# An antibody Fv against elongation factor 1-beta, edit by edit

Our story began with a phenylalanine on a loop of the target, surrounded by side chains from both halves of an antibody Fv. That target was elongation factor 1-beta from Methanocella arvoryzae. The structures were all modelled, so take every effect on binding as a prediction, not a measurement.

The target: MADVVASIRVMPDSADRDLNELMDALKAAVPAGTKFQKFELKPIAFGLKAIMATVTVDDSEGGTEPVEEAWSKVPGVESVNVEATGRAF

The starting Fv: VH: EVQLVQSGAEVKKPGESLKISCKGSGYTSVHFFIGWVRQMPGKGLEWMGIIMINRSDTRYSPSFQGQVTISADKSITTAYLQWSSLKASDTAMYYCARLNLMGPKKGDHWGQGTLVTVSS VL: DIVMTQTPLSSPVTLGQPASISCRSSQSLDSGFVFIVLYWLQQRPGQPPRLLIYEVSNRASGVPDRFSGSGAGTDFTLKISRVEAEDVGVYYCMQLYQEPVTFGGGTKVEIK

Predicted structure:
Amino acid sequence: MADVVASIRVMPDSADRDLNELMDALKAAVPAGTKFQKFELKPIAFGLKAIMATVTVDDSEGGTEPVEEAWSKVPGVESVNVEATGRAF
Amino acid sequence: EVQLVQSGAEVKKPGESLKISCKGSGYTSVHFFIGWVRQMPGKGLEWMGIIMINRSDTRYSPSFQGQVTISADKSITTAYLQWSSLKASDTAMYYCARLNLMGPKKGDHWGQGTLVTVSS
Amino acid sequence: DIVMTQTPLSSPVTLGQPASISCRSSQSLDSGFVFIVLYWLQQRPGQPPRLLIYEVSNRASGVPDRFSGSGAGTDFTLKISRVEAEDVGVYYCMQLYQEPVTFGGGTKVEIK
Repeated sequence: MADVVASIRVMPDSADRDLNELMDALKAAVPAGTKFQKFELKPIAFGLKAIMATVTVDDSEGGTEPVEEAWSKVPGVESVNVEATGRAF
Repeated sequence: EVQLVQSGAEVKKPGESLKISCKGSGYTSVHFFIGWVRQMPGKGLEWMGIIMINRSDTRYSPSFQGQVTISADKSITTAYLQWSSLKASDTAMYYCARLNLMGPKKGDHWGQGTLVTVSS
Repeated sequence: DIVMTQTPLSSPVTLGQPASISCRSSQSLDSGFVFIVLYWLQQRPGQPPRLLIYEVSNRASGVPDRFSGSGAGTDFTLKISRVEAEDVGVYYCMQLYQEPVTFGGGTKVEIK
């Protein structure tokens, strides 16, 4: 019942990665207990883009750990980092 | 484990060409960036440029544009730094590094350095 | 180019005492992106540089907890809570926010 909104940074393993395909794979890998909200693409140096994901998770059982684990296993993902969390109103 | 191994020290004369190498190991793919950094004797670090190993997408610092060539051979996961005509002012230590905006938590990302001495 | 200015240039410290190193950027490194690409490197005498702190405050693997980083905007700090003999060397801040990549001028930490 304690919903938490999390901002998660997902970095692709290459500047050449097809980010639409990667985002589709990330959506497909969302585990039970995580509600996907949106992605945003944020440019960084060297032509890289970060995928910024907004999700809602249940803080009572592992919070963001299930989605972090699931997304870290998706081919083409280099890193998964939780950037911010806050309670849903 | 990721490791960057550079070619050995070089003693050259002004006007000679030189190509030094940085070989990566422990990677499961060639989708990574190698940067080159110069350190002149007794001085700080200077960014020279970067290349993604699996492409010829090279980006130079303005002060090094046209002064050096950065290239790669993805079949052996190796990046190169090359001069067509060395100057005495090229005397320095040269490092290669993986600058890991994509996952900085992993291992050691710098080569051991290549000392280039150009005597005039 | 983003200019990175480090102070002090030299930091002689007594063993076991703290050290504090400042790095200032000529423009903000947190202009609405999710994270700040400000790094700290350590270069011990005769060795290549190594990553010490990534993204302002995160210690790289194997870095002792006596090292801490902080800051935002244009002002960043590296602290060593108790300097040990192995901490002798030159420390560089580095920004990857905007090309070209730039370094601070370095701060030499030495035992007095």

Numbering is sequential along each chain. Binder residues carry VH or VL, and all others are the target's. Our phenylalanine was Phe46; beyond it, VH reached the loop from Asp13 to Asp16, while VL covered strands bearing Arg9, Lys42 and Ile44. Each mutant was built on, and compared with, the best design so far: the incumbent.

## 1. VH 31, 59 and 101

VH His31→Thr + VH Arg59→Val + VH Leu101→Phe was predicted to bind far more loosely than the start. The edits spanned all three heavy CDRs: VH His31 had rested against Asp13 and Ser14, and the other two against Phe46. Disturbing that phenylalanine's surroundings may have been costly, but no reliable pose emerged to tell us.

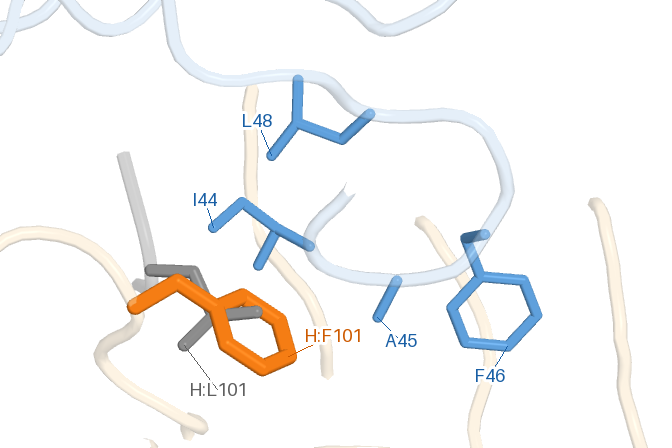
VH Leu101→Phe, old side chain gray and new orange, with target Phe46 and Leu48 in blue. Only one of the repeated predictions is pictured each time, with dashes for its possible hydrogen bonds; the description keeps to bonds found in a majority of the models.

## 2. VH 31 and VL 35

The computed verdict on VH His31→Asn + VL Phe35→Glu was much worse binding. In CDR-L1, VL Phe35 had lain against Arg9, Ile44 and Ala50. A carboxylate there would plausibly pay for shedding water, though with two edits and an uncertain pose, that was only an inference.

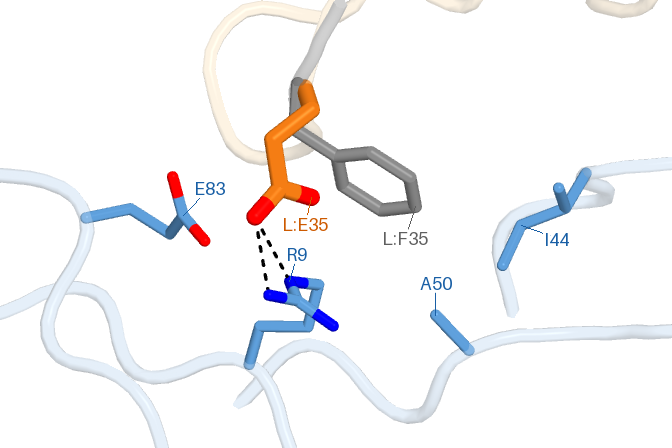
VL Phe35→Glu with target Arg9, Ile44, Ala50 and Glu83.

## 3. VH 105 and VL 34

With VH Lys105→Thr + VL Val34→Lys, predicted binding deteriorated. VH Lys105 in CDR-H3 had only grazed Asn81, while VL Val34 in CDR-L1 had leaned on Glu83. You might expect lysine to suit a glutamate, but the mutant could not be placed dependably, leaving the loss unexplained.

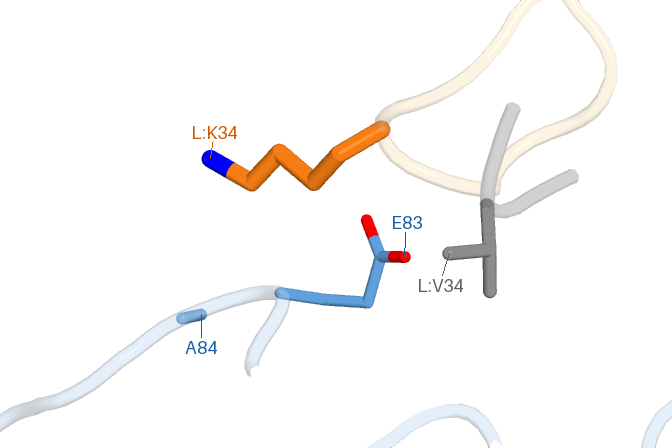
VL Val34→Lys near target Glu83 and Ala84, with the old binder laid onto the new pose.

## 4. VH 33 and VL 99

What VH Phe33→Tyr + VL Glu99→Asp did to modelled binding was probably to reduce it. The CDR-H1 tyrosine gained a hydrogen bond to the Ala15 backbone but left Leu48. The shorter CDR-L3 acid still bonded to the Phe46 backbone but no longer packed against that residue. Lost nonpolar contact may have outweighed the gains.

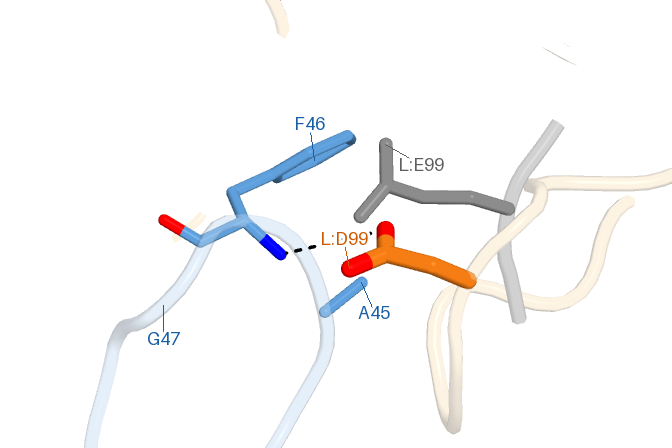
VL Glu99→Asp with target Ala45, Phe46 and Gly47.

## 5. VH 52 and 55, VL 96

VH Met52→Tyr + VH Arg55→Thr + VL Leu96→Ala left predicted binding flat. In CDR-H2, tyrosine reached Ala15 and Asp16, while threonine gave up the arginine's salt bridge to Asp16. In CDR-L3, alanine fell short of Phe46, which leucine had touched. Gains and losses perhaps cancelled, and the start remained the incumbent.

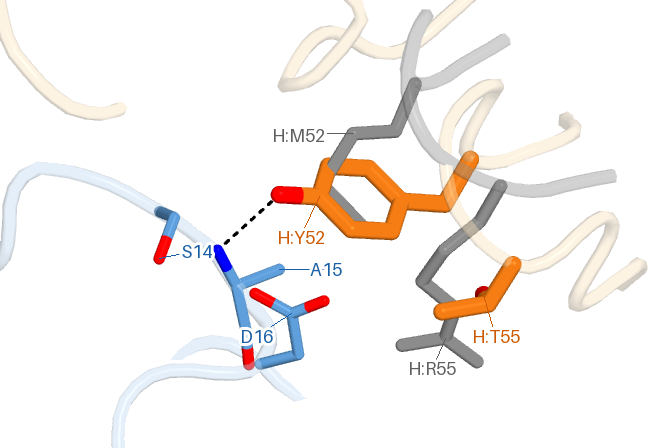
VH Met52→Tyr + VH Arg55→Thr with target Ser14, Ala15 and Asp16.

## 6. VH 52 and VL 37

VH Met52→Tyr + VL Val37→Leu was predicted to bind far more tightly. Where methionine had merely brushed the loop, tyrosine offered both a ring and a hydroxyl, packing against Ala15 and Asp16 and hydrogen-bonding to Asp16 and the Ala15 backbone. In CDR-L1, leucine reached Ile44, whereas the shorter valine had lacked a steady partner. Either edit could have driven the gain, and both entered the new incumbent.

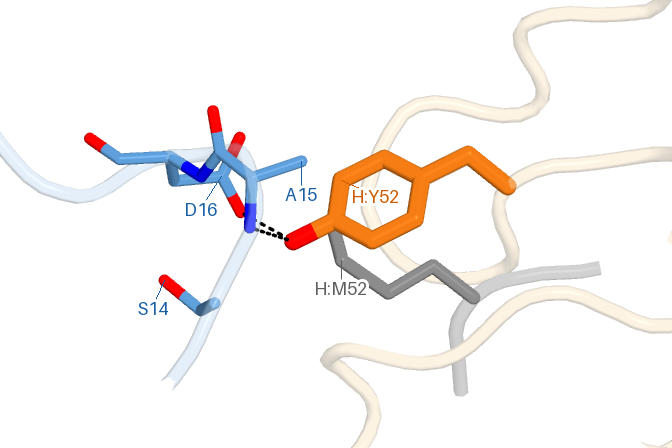
VH Met52→Tyr with target Ser14, Ala15 and Asp16.

## 7. VH 103

For VH Gly103→Asn, the computed verdict was improved binding. This CDR-H3 glycine had hardly met Glu78 and Ser79. Asparagine lay against both and hydrogen-bonded to Glu78, suggesting that its amide had found an available acceptor. Here one edit could take the credit, and it was carried forward.

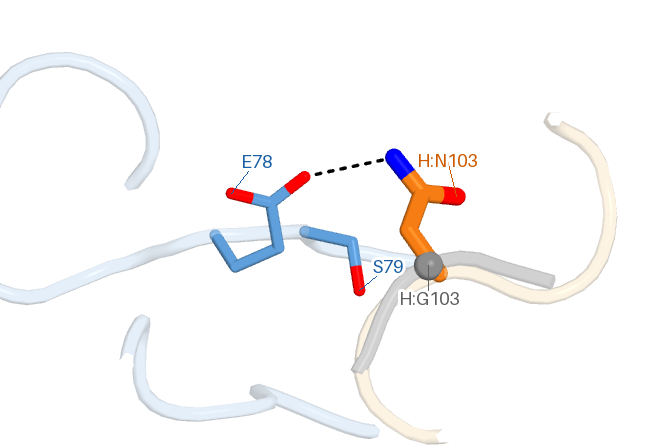
VH Gly103→Asn with target Glu78 and Ser79.

## 8. VL 31, 34 and 58

With VL Ser31→Asp + VL Val34→Pro + VL Asn58→Lys, predicted binding improved. Two previously idle positions formed salt bridges: VL Asp31 in CDR-L1 with Lys42, and VL Lys58 in CDR-L2 with Glu83, despite the like charge of Arg9 nearby. Proline kept valine's contact with Glu83 and added the target's Met52 and Ala84. All three joined the incumbent, their separate contributions unresolved.

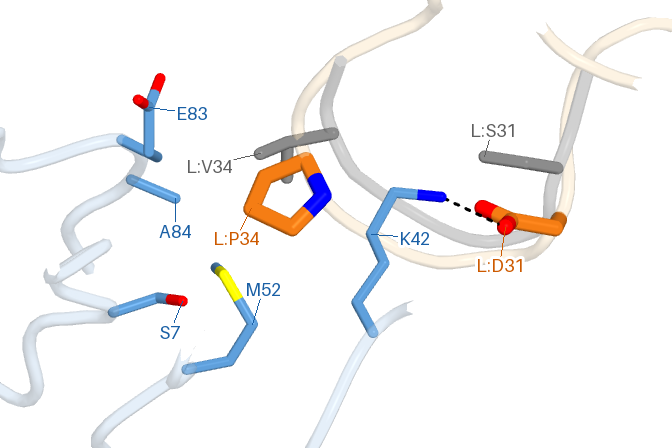
VL Val34→Pro + VL Ser31→Asp with target Lys42, Met52, Glu83 and Ala84.

## 9. VL 35

VL Phe35→Leu did essentially nothing to modelled binding. The ring had touched Arg9, Lys42, Ile44, Met52 and Glu83 on the target, and leucine kept only Arg9 and Lys42. Apparently a smaller hydrophobic side chain sufficed. A tie did not replace the incumbent, so phenylalanine stayed.

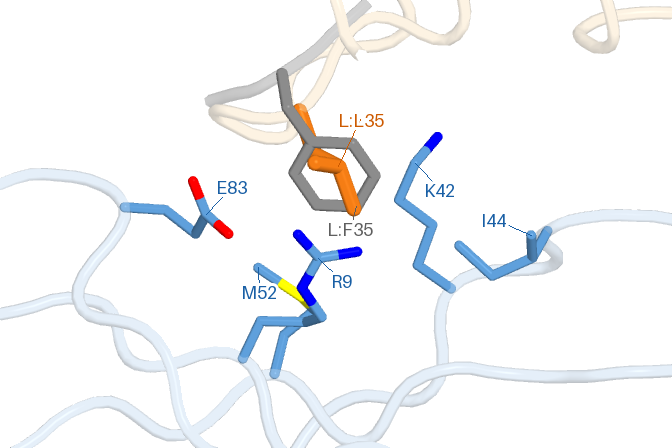
VL Phe35→Leu with target Arg9, Lys42 and Ile44.

## 10. VH 101

VH Leu101→Ile left predicted binding level with the incumbent. From CDR-H3, both isomers sat against Phe46 and Leu48, so the position seemed indifferent to this change in branching. New contacts elsewhere brought no evident benefit, and leucine was retained.

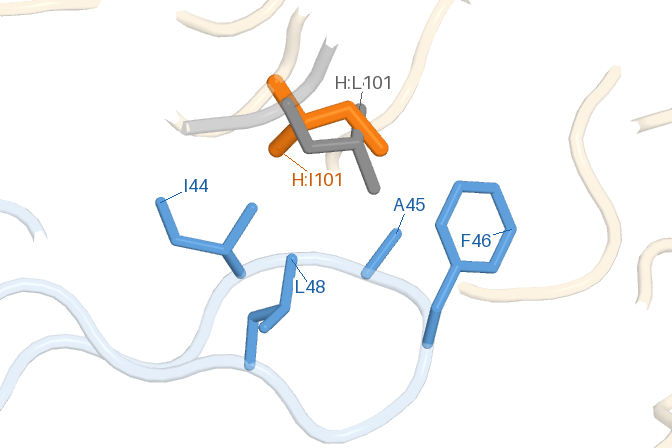
VH Leu101→Ile with target Phe46 and Leu48.

## 11. VH 31 and 55

VH His31→Asn + VH Arg55→Thr was predicted to bind much like the incumbent, which stayed. Asp16 lost its salt bridge with VH Arg55 and its hydrogen bonds with VH His31 and VH Tyr52, so the contacts did not explain the tie. Notice, though, that tolerance of VH Asn31 pointed to VL Glu35 as the likelier trouble in mutant 2.

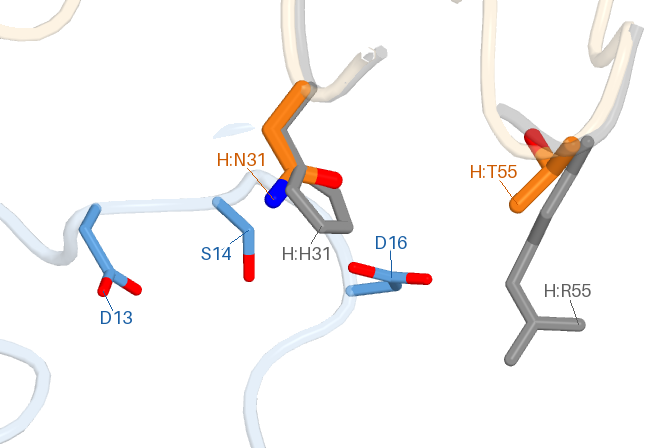
VH His31→Asn + VH Arg55→Thr with target Asp13, Ser14 and Asp16.

## 12. VL 35

The computed verdict on VL Phe35→Lys was far worse binding. Lysine formed a salt bridge with Glu83, but put a positive charge beside Arg9 and lost the ring's contacts with the target's Lys42 and Met52. The bridge from VL Asp31 to Lys42 went too. Since leucine had shed contacts harmlessly, charge seemed the likelier cause.

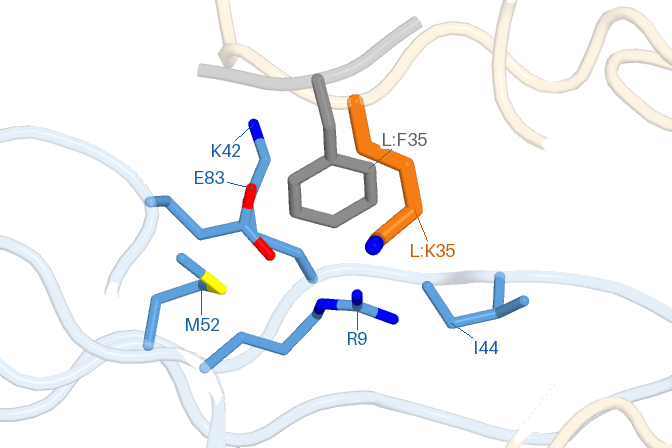
VL Phe35→Lys with target Arg9, Lys42, Ile44 and Glu83.

## 13. VL 31 and 34

With VL Asp31→Asn + VL Pro34→Met, predicted binding persisted about unchanged, and neither edit was kept. The neutral amide lost the Lys42 salt bridge. Methionine held on to Glu83 while trading the target's Met52 and Ala84 for Ser7. Neither that bridge nor the proline looked indispensable.

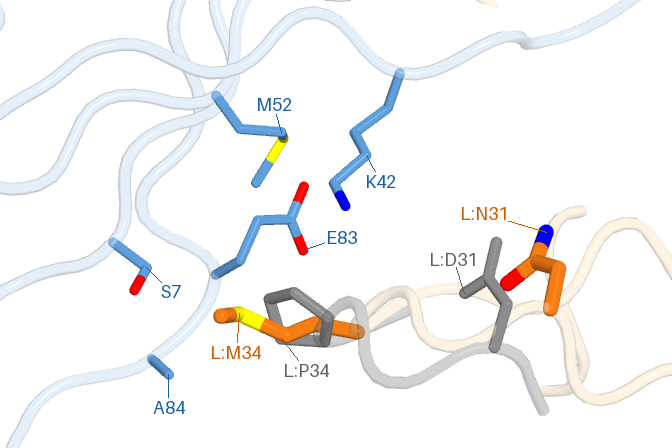
VL Pro34→Met + VL Asp31→Asn with target Ser7, Lys42 and Glu83.

## 14. VH 31 and 59, VL 33

What VH His31→Leu + VH Arg59→Tyr + VL Phe33→Ala did to modelled binding was reduce it. Leucine could not keep histidine's hydrogen bond to Asp16, and alanine in CDR-L1 removed a ring that had covered the target's Glu40, Lys42 and Met52. Tyrosine's new bond to the Phe46 backbone apparently did not compensate, though no single edit could be blamed.

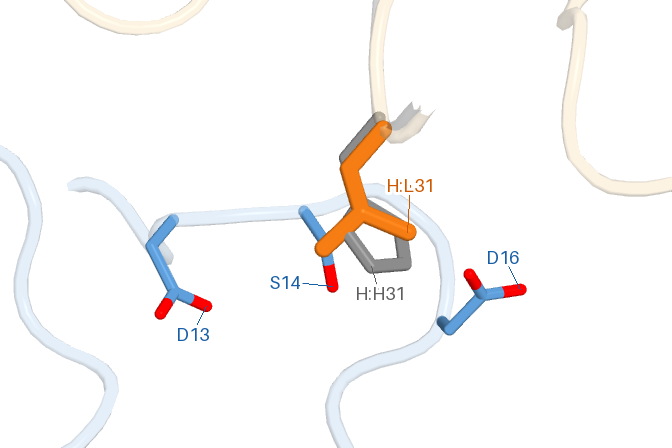
VH His31→Leu with target Asp13, Ser14 and Asp16.

## 15. VH 54, 55 and 102

VH Asn54→Ser + VH Arg55→Thr + VH Met102→Phe kept predicted binding flat. In CDR-H2, serine preserved asparagine's hydrogen bond to Asp16, although the neighbouring salt bridge disappeared. In CDR-H3, phenylalanine reproduced methionine's contacts, including the main-chain hydrogen bond to Ser79, and added Ala15. They seemed adequate substitutes, but the incumbent stood.

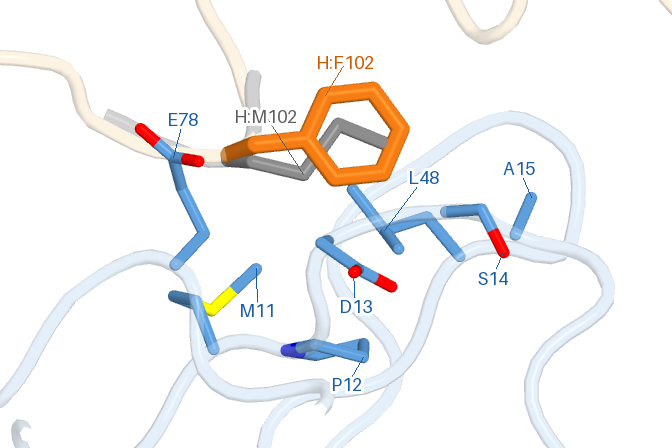
VH Met102→Phe with target Asp13, Ser14, Ala15, Leu48 and Glu78.

## 16. VH 102

VH Met102→Leu was predicted to bind slightly more loosely. Leucine kept Asp13, Ser14 and Leu48 and picked up Pro12, but lost Glu78 and the main-chain bond to Ser79. Perhaps its shorter, branched shape spanned this patch less well than methionine or phenylalanine.

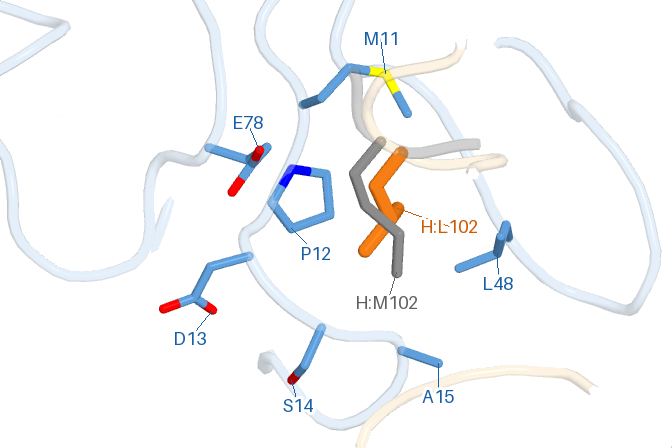
VH Met102→Leu with target Pro12, Asp13, Ser14, Leu48 and Glu78.

## 17. VH 55 and 102

For VH Arg55→Thr + VH Met102→Phe, the computed verdict was steady binding. Phenylalanine again retained Glu78 and the bond to Ser79, while Asp16 again lost its salt bridge and some hydrogen bonds. The match with mutant 15 suggested that VH Asn54→Ser had mattered little. The incumbent stayed.

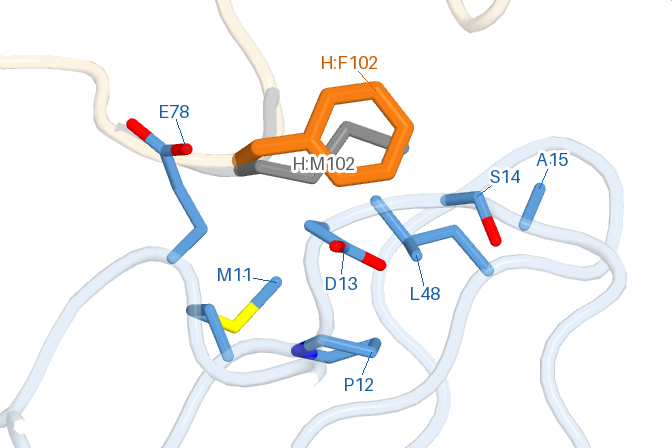
VH Met102→Phe with target Asp13, Ala15, Leu48 and Glu78.

## What this target asked of a binder

The best design overall was mutant 8, predicted to bind far better than the start. It carried VH Met52→Tyr + VH Gly103→Asn + VL Ser31→Asp + VL Val34→Pro + VL Val37→Leu + VL Asn58→Lys.

Its sequence: VH: EVQLVQSGAEVKKPGESLKISCKGSGYTSVHFFIGWVRQMPGKGLEWMGIIYINRSDTRYSPSFQGQVTISADKSITTAYLQWSSLKASDTAMYYCARLNLMNPKKGDHWGQGTLVTVSS VL: DIVMTQTPLSSPVTLGQPASISCRSSQSLDDGFPFILLYWLQQRPGQPPRLLIYEVSKRASGVPDRFSGSGAGTDFTLKISRVEAEDVGVYYCMQLYQEPVTFGGGTKVEIK

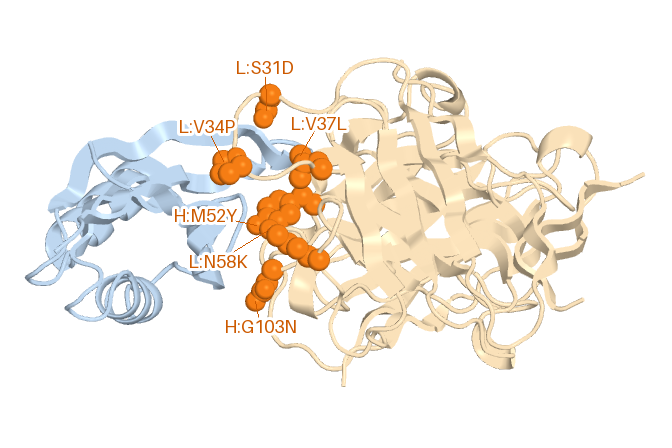
The final complex, target pale blue and binder pale orange, with side chains that differ from the start as orange spheres.

So what should you take home? The predictions favored a largely hydrophobic enclosure for Phe46, built from VH Phe33, VH Trp47, VH Ile50, VL Val101 and leucine or isoleucine at VH 101, with VH Arg59 and VL Glu99 alongside. They favored tyrosine at VH 52 against Ala15 and Asp16, together with leucine at VL 37 against Ile44. Near Glu78 and Ser79, they preferred methionine or phenylalanine at VH 102 and a hydrogen-bonding asparagine at VH 103. At VL 35 they called for a nonpolar side chain, aromatic or aliphatic.

Complementary charges at VL 31 and VL 58 helped as a group with VL Pro34, yet the salt bridges from VL Asp31 and VH Arg55 were dispensable in the combinations tried. The predictions argued most strongly against charge at VL 35, even with a salt bridge on offer, and mildly against leucine at VH 102. More tentatively, since these edits came with others, they discouraged lysine at VL 34, removing the ring at VL 33, and changing several of Phe46's partners at once.